# Tuning a minibinder against a Psychrobacter thioesterase family protein

A tyrosine near the end of a beta strand is the landmark of this site on the target, a thioesterase family protein from Psychrobacter. The starting design, an 81-residue minibinder, laid its fifth strand along that target strand, while its fourth strand reached a neighbouring helix. All structures and outcomes here are model predictions, untested by experiment.

Target sequence: MSNHTTSGAQSPLFTADYRVYINHTDAGGIVYHANHLVFFENCRRDWFTQLGLDGYFLKTDAGEIQHFVVSKVELDYRHAILLDETISVRVDTVELKPASIVFYQSIWRTHLDGDTKLSSGKVVIACVQNNVKSKDNDNDSQTAKPAMRPIRVPKVLYDSICAALSQQQGI

Starting binder: NQRLRRFSDGVFVRVERDGNDIRVVIAFEDGTIVELDFENFVADTLTIIVRPGDETVTIELVLDGDVLFIEEVEVERRPSQ

Computed backbone of the complex, before any changes:
């Protein structure tokens, strides 16, 4: 599927560069596999910022927090990511569903004669909302992590993503 | 805290849960180790698919109440083509 030869038919929705530092790597200077997910998440957060959203968390008028949790991850590791390099992380595209967003993301090393895909991931993000509110008093007994419930993708986010997808397809 | 282990078709899977944080360690026969961390996991399921080279490992975790289970570990290997 990945097209190494200049697949210019489709630009990613978002790309950001990240420098790899020692805290990302094992003793041999190889990025821990878990940090591929961290780079993917940082990229998603940076994309939401570019879209003009209020960060990665949304707040209702009642003060409830709407946020995102990973419900499925599919990771393809092709090449090691190395200490001191700068990598290009992409949101290649998304599939927008009523209550989830499927992110297709990739990590690349850029060369003069082309790009090398280092890893890719399919990450399904579910939208959730904390259902517990403080009662009328200002109790600091935050209830132990109350049940979060799935919610639909908030409209502001849904519309922003739809607009981005339309622009990606040249429509 | 939970510590779960599963051996399937040459792949060893260890899952550790501390509160809402889940760490998954996958050890392959060739010595490759994949470690993944999931913070603030509160959903009912987590599906992990990892493809380091010619193998695909699918792990399904299920959170039933306060108890985490490894529901499935499946290993598929690409046919030589």
């Amino acid at each position: 599927m990945s097209n190494h030869t200049t697949s210019g038919a489709q630009s990613p929705l978002f790309t950001a560069d990240y420098r790899v530092y020692i805290n990302h790597t094992d003793a041999g200077g190889i990025v821990y596999h878990a940090n591929h997910l961290v780079f993917f998440e940082n990229c998603r957060r940076d994309w939401f910022t570019q879209l003009g959203l209020d960060g990665y968390f949304l707040k209702t008028d009642a003060g409830e927090i709407q946020h995102f949790v990973v419900s499925k991850v599919e990771l393809d590791y092709r090449h090691a990511i190395l200490l001191d390099e700068t990598i290009s992380v992409r949101v290649d595209t998304v599939e927008l569903k009523p209550a989830s967003i499927v992110f297709y993301q990739s990590i690349w090393r850029t060369h003069l004669d082309g790009d090398t895909k280092l890893s890719s991931g399919k990450v399904v993000i579910a939208c959730v909302q904390n259902n517990v509110k403080s009662k009328d008093n200002d109790n600091d007994s935050q209830t132990a992590k109350p049940a979060m419930r799935p919610i639909r993708v908030p409209k502001v986010l849904y519309d922003s993503i739809c607009a981005a997808l339309s622009q990606q397809q040249g429509i | 805290n939970q510590r779960l282990r599963r051996f399937s078709d040459g792949v060893f899977v260890r899952v550790e849960r501390d509160g809402n944080d889940i760490r998954v360690v996958i050890a392959f026969e060739d010595g490759t180790i994949v470690e993944l961390d999931f913070e603030n996991f509160v959903a009912d399921t987590l599906t992990i698919i990892v493809r380091p080279g010619d193998e695909t490992v699918t792990i399904e975790l299920v959170l039933d109440g306060d108890v985490l289970f490894i529901e499935e570990v499946e290993v598929e290997r690409r046919p030589s083509q």

Each candidate carried mutations in the binder and was compared with the reference, the best design up to that point.

Candidate 1. Carrying Ile33 to Gln, Val34 to Gln and Arg51 to His, the modelled complex appeared far less stable than the reference. Val34 had rested against the target's His33 and Tyr77, and Arg51 had formed a salt bridge with its Glu74. No reliable pose emerged, so lost hydrophobic packing and lost charge pairing were only plausible causes.

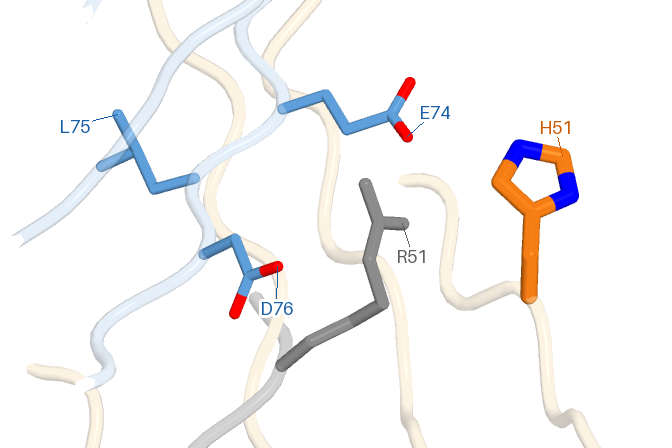
Arg51 to His, overlaid on the earlier pose near target Glu74, Leu75 and Asp76, with the old side chain gray, the new one orange and target residues blue. The close-ups each come from a single predicted structure, whose polar contacts are dashed; the discussion ignores those that don't recur across predictions.

Candidate 2. For this binder, Val34 to Thr with Phe38 to Ile was predicted to hinder binding. Both sat in the fourth strand, where Phe38 had covered target Leu37 and Val73. The variant could not be placed with confidence; adding a hydroxyl and removing a ring may have weakened this hydrophobic face.

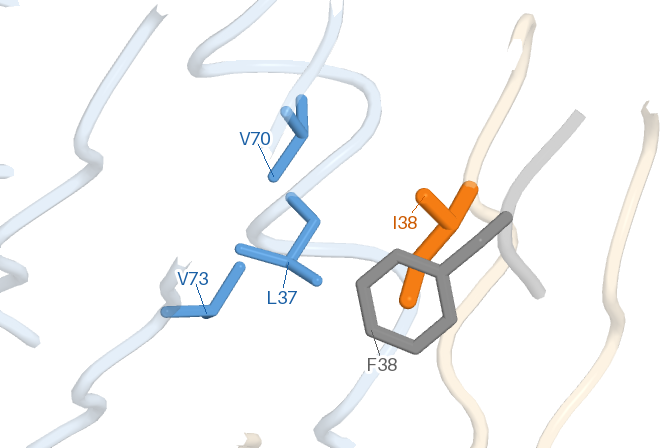
Phe38 to Ile beside target Leu37, Val70 and Val73.

Candidate 3. Introducing Asn20 to Trp and Ile33 to Ser left predicted affinity about unchanged, and neither was kept. Asn20, in a loop, had grazed target Lys145, and tryptophan found no lasting partner. Ser33 gained a backbone hydrogen bond to target His33, and Arg51 settled against target Asp76, without net benefit.

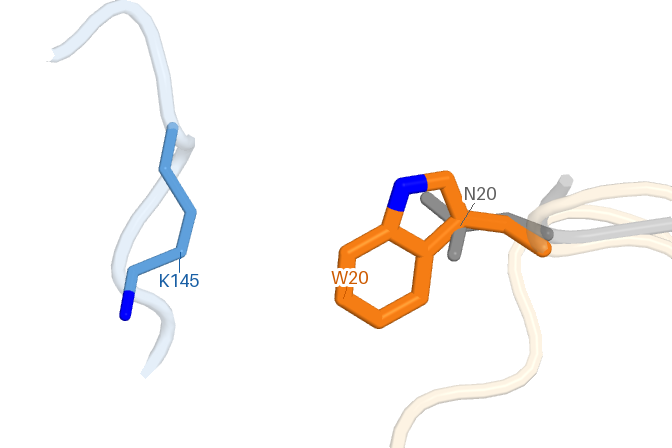
Asn20 to Trp near target Lys145.

Candidate 4. In the calculations, Ile49 to Met with Arg51 to Pro appeared to compromise binding severely. These fifth-strand positions had made backbone hydrogen bonds with target Val73 and Leu75. Proline lacks an amide hydrogen and could have broken that pairing, although there was no dependable pose to check and methionine may have contributed.

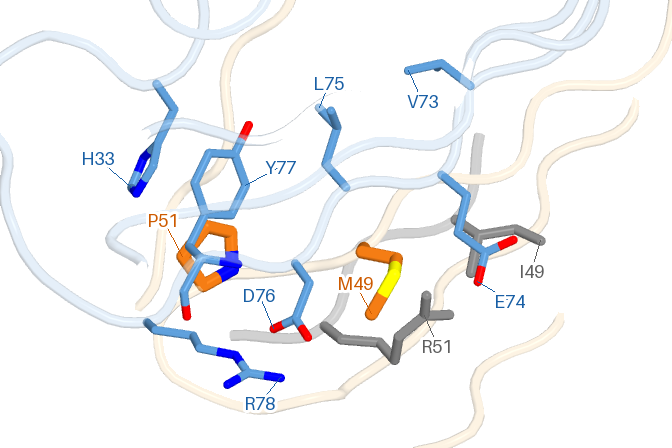
Arg51 to Pro and Ile49 to Met, overlaid on the earlier pose along target Val73 through Arg78.

Candidate 5. The variant with Val34 to Ile, Glu39 to Pro and Ile48 to Val was a keeper, predicted to bind far better, and became the reference. Ile34 still met target His33 and Tyr77, Val48 still met target Val73, and loop position 39 still had no steady partner. Arg51 gained a salt bridge to target Asp76. A snugger fit or a stiffer loop might have helped, but no single mutation could be credited.

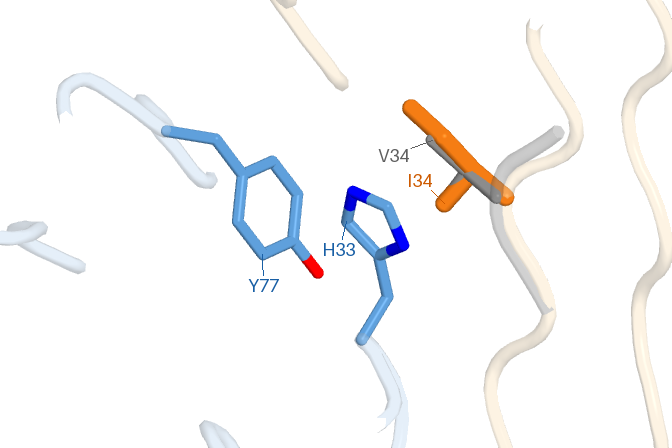
Val34 to Ile beside target His33 and Tyr77.

Candidate 6. With Leu36 to Glu and Phe41 to Leu, the computed complex looked much less stable than the reference. Leu36 had nestled against target Leu37 and Leu75, while Phe41 only brushed target Val70. No convincing pose remained, and placing a charge among leucines was the likelier problem.

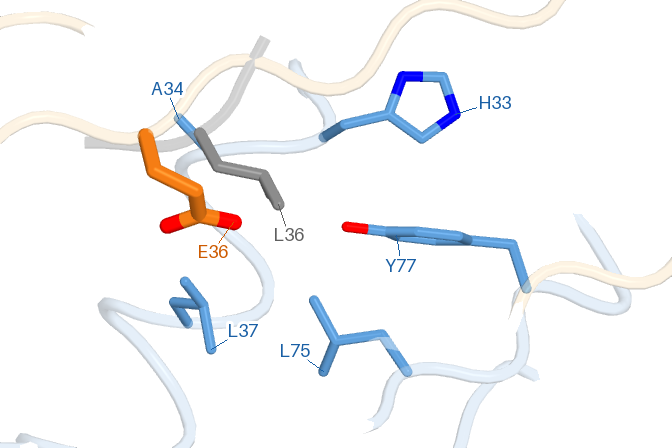
Leu36 to Glu, overlaid on the earlier pose near target Leu37 and Leu75.

Candidate 7. Thr45 to Ser with Ile49 to Val was predicted to hinder binding greatly. Thr45 had lightly touched target Ser71, while Ile49 had paired with the target strand and leaned on its Glu74. Each mutation removed just one carbon, yet the pose became uncertain, which the old contacts did not readily explain.

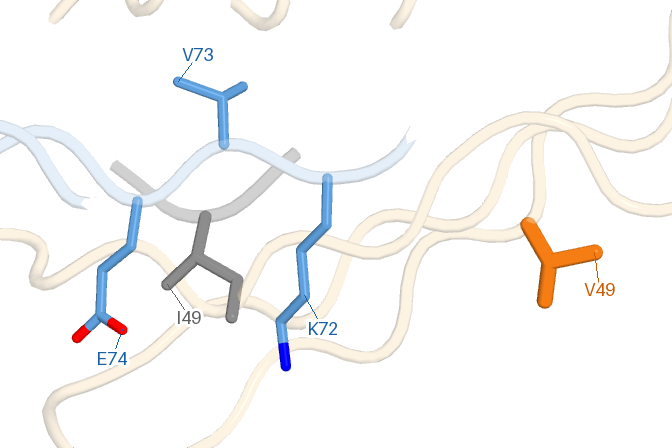
Ile49 to Val, overlaid on the earlier pose near target Lys72, Val73 and Glu74.

Candidate 8. Introducing Ile34 to Val, Val48 to Ile and Ile49 to Val decreased predicted affinity. The first two restored starting residues. All three kept their partners, and binder Ile33 and Val50 even gained contacts with target His33 and Tyr77, respectively. The contacts did not account for the decline.

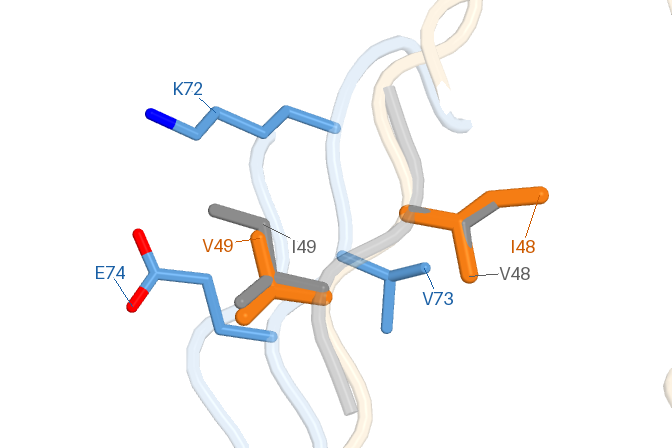
Ile49 to Val and Val48 to Ile beside target Lys72, Val73 and Glu74.

Candidate 9. In the model, Ala43 to Gly with Val48 to Ala appeared to compromise binding badly. Ala48 scarcely reached target Val73, Gly43 lost a faint contact with target Val69, and Leu36 came away from target Leu75. The smaller side chains probably left the interface underfilled, and glycine may have loosened the loop.

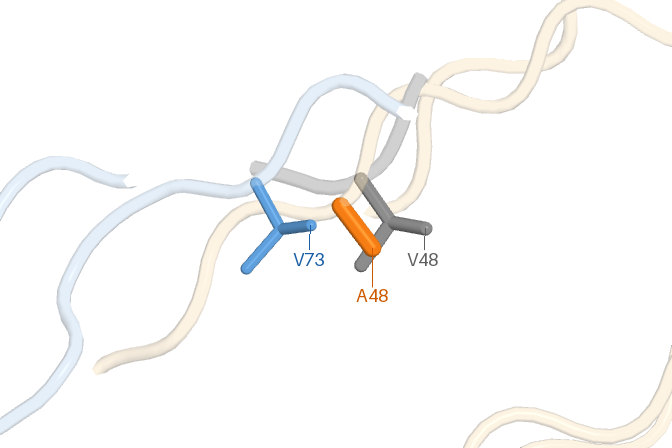
Val48 to Ala beside target Val73.

Candidate 10. The variant with Glu35 to Met and Ile49 to Leu was one to drop, with far weaker predicted binding. Glu35 had made a backbone hydrogen bond with target Ala34, as Ile49 had with target Val73 and Leu75. No trustworthy pose was found. Leucine favors strands less than beta-branched isoleucine does, which may have mattered.

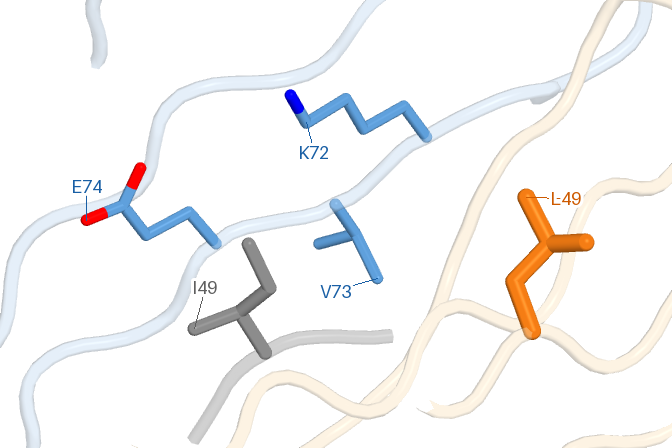
Ile49 to Leu, overlaid on the earlier pose near target Lys72, Val73 and Glu74.

Candidate 11. Carrying Glu35 to Ile, Leu36 to Tyr and Val42 to Thr, the modelled complex appeared far less stable. The binder sat differently: Ile35 met target Ile30, Tyr36 lay against target His33 and Tyr77, and Thr42 lost target Met148. Tyrosine may have been too bulky for Leu36's old place beside the target's two leucines.

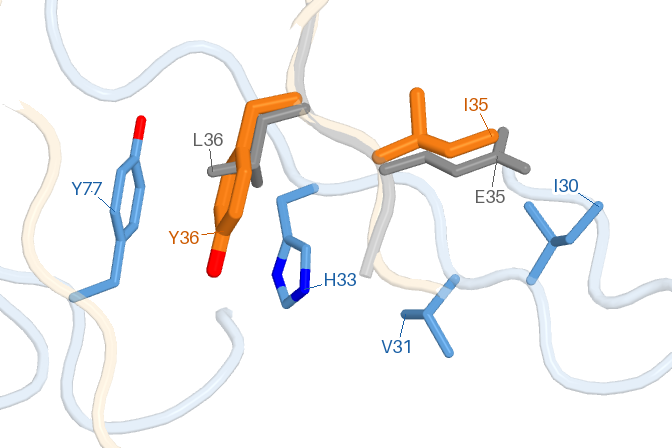
Leu36 to Tyr and Glu35 to Ile near target Ile30, His33 and Tyr77, with the old binder overlaid on the new pose.

Candidate 12. For this binder, Glu35 to Arg with Phe41 to Tyr was expected to hinder binding sharply. Glu35 had engaged the target through its backbone, and Phe41 hardly at all. The variant had no reliable pose, and those contacts left the reason unclear.

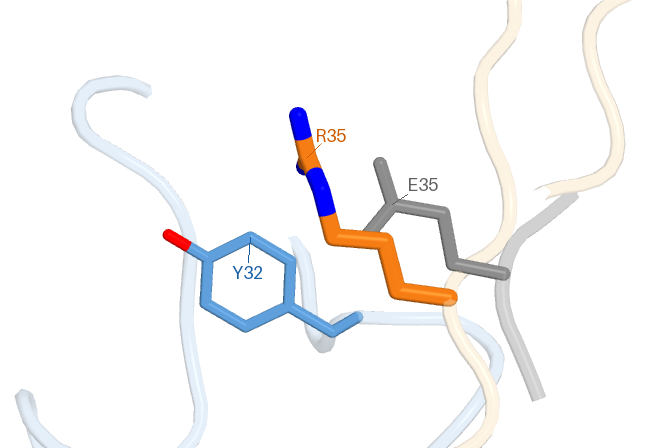
Glu35 to Arg, overlaid on the earlier pose near target Tyr32.

Candidate 13. Introducing Glu35 to Gln, Ile49 to Val and Arg51 to Met greatly decreased computed affinity. The fifth strand stayed paired and added a backbone bond to target Tyr77. However, neutral Met51 could not keep arginine's salt bridges to target Glu74 and Asp76, and Gln35 lost the bond to target Ala34. Either loss could have contributed.

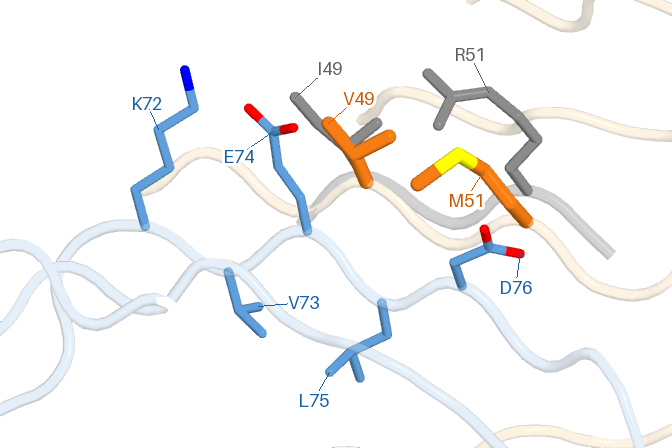
Arg51 to Met and Ile49 to Val along target Lys72 through Asp76.

Candidate 14. According to the predictions, Pro52 to Val with Glu72 to Asp appeared to boost binding, and both entered the reference. Pro52 had only skimmed target Tyr77, whereas valine, a good strand former, packed against it. Binder position 72, in the seventh strand, had no steady target contact either way, making valine the likelier, though unproven, cause.

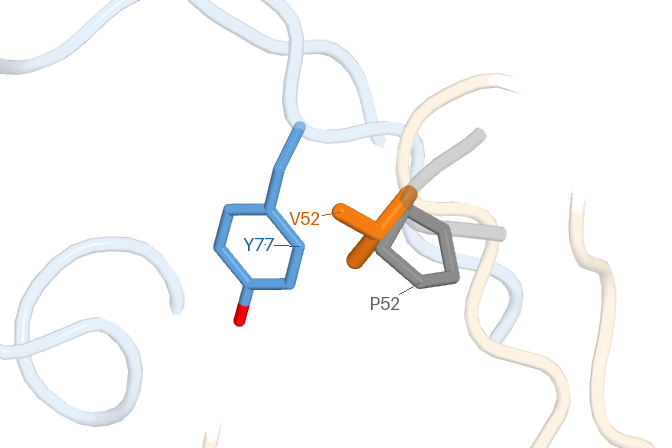
Pro52 to Val beside target Tyr77.

Candidate 15. The variant with Ala43 to Leu and Leu63 to Arg was a keeper, with better predicted binding, and became the reference. Where Ala43 had no lasting contact, leucine reached from its loop to target Val69, Ser71 and Ala126. Position 63, in the sixth strand, engaged the target neither before nor after, so the added packing was the more plausible explanation.

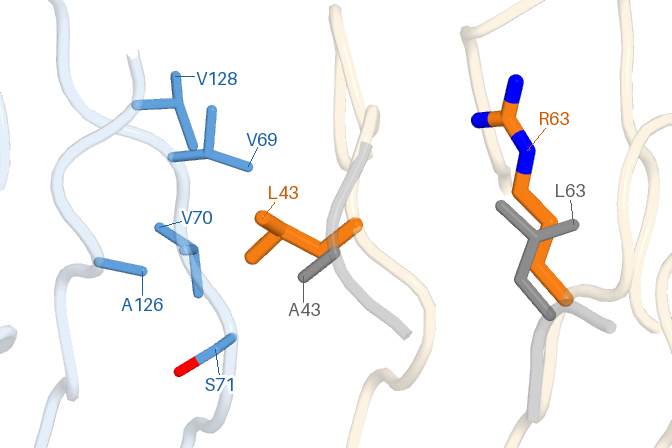
Ala43 to Leu and Leu63 to Arg, with target Val69, Ser71 and Ala126.

Candidate 16. With Ile33 to Tyr, Val42 to Tyr and Arg51 to Trp, the modelled complex looked less stable than the reference. The tyrosines found no new partners. Trp51 kept its backbone bonds and removed a positive charge near target Arg78, but gave up the salt bridge to target Asp76. Glu35 also lost its bond to target Ala34, and these losses may have outweighed the eased repulsion.

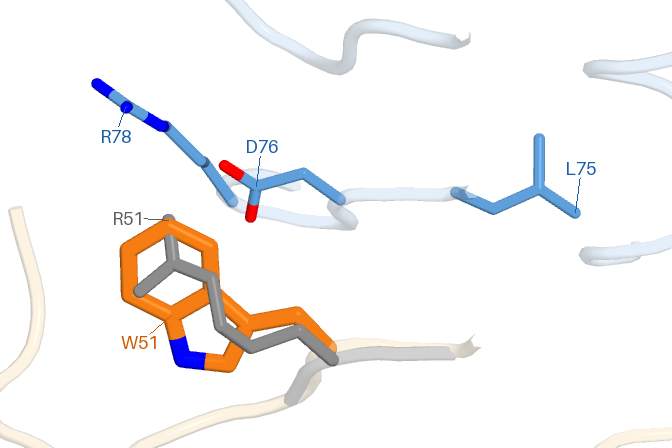
Arg51 to Trp beside target Leu75, Asp76 and Arg78.

Candidate 17. Leu36 to Arg with Val48 to Trp was predicted to hinder binding severely. The old side chains had covered target Leu37, Val73 and Leu75. No credible pose remained, perhaps because this hydrophobic patch could not accommodate a charge and a large ring together.

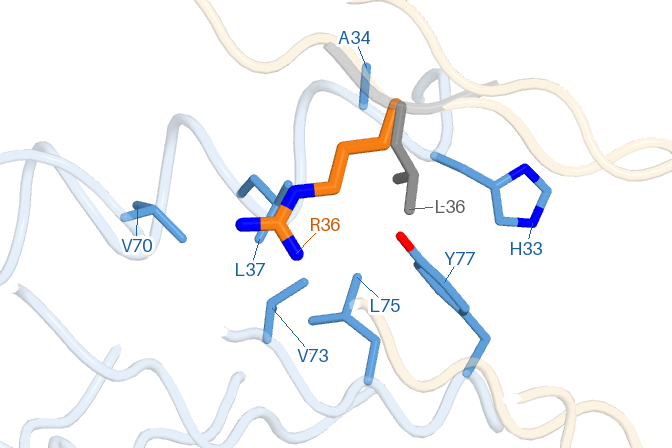
Leu36 to Arg, overlaid on the earlier pose near target Leu37, Val73 and Leu75.

The best design was candidate 15, with a confidently modelled interface and far better predicted binding than the start. It carried Val34 to Ile, Glu39 to Pro, Ala43 to Leu, Ile48 to Val, Pro52 to Val, Leu63 to Arg and Glu72 to Asp.

Final binder: NQRLRRFSDGVFVRVERDGNDIRVVIAFEDGTIIELDFPNFVLDTLTVIVRVGDETVTIELVRDGDVLFIEDVEVERRPSQ

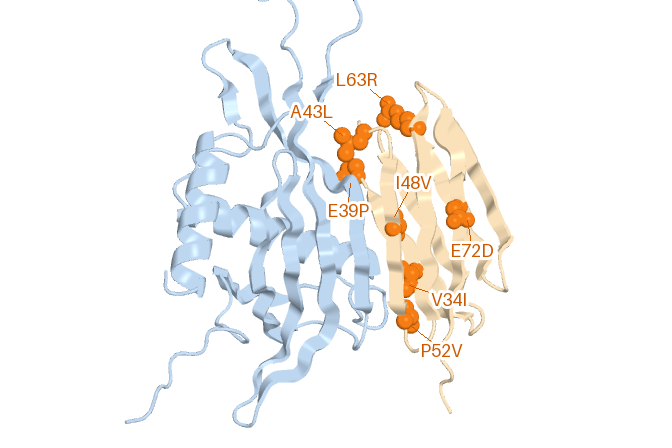
The final complex, with the target pale blue, the binder pale orange and side chains that differ from the start as orange spheres.

For this target, the predictions favored a binder strand paired with target Ser71 through Tyr77, using the backbones of Thr47, Ile49 and Arg51. They also favored a hydrophobic face: Leu36, Phe38 and Val48 over target Leu37, Val73 and Leu75, and Ile34, Val50 and Val52 around target Tyr77. In the binder's loop, Val42 and Leu43 extended that face to target Met148, Val69 and Ala126. Positive Arg51 suited the target's acidic Glu74 and Asp76.

The predictions disfavored designs with polar residues at binder position 34, charge or a large ring at 36, or a very small or very large side chain at 48. Every candidate that replaced Glu35, Ile49 or Arg51 also fared worse. Because mutations always came in groups, these preferences are inferences, but they point toward preserving the strand pairing and salt bridge while adding moderate hydrophobic side chains at the edges.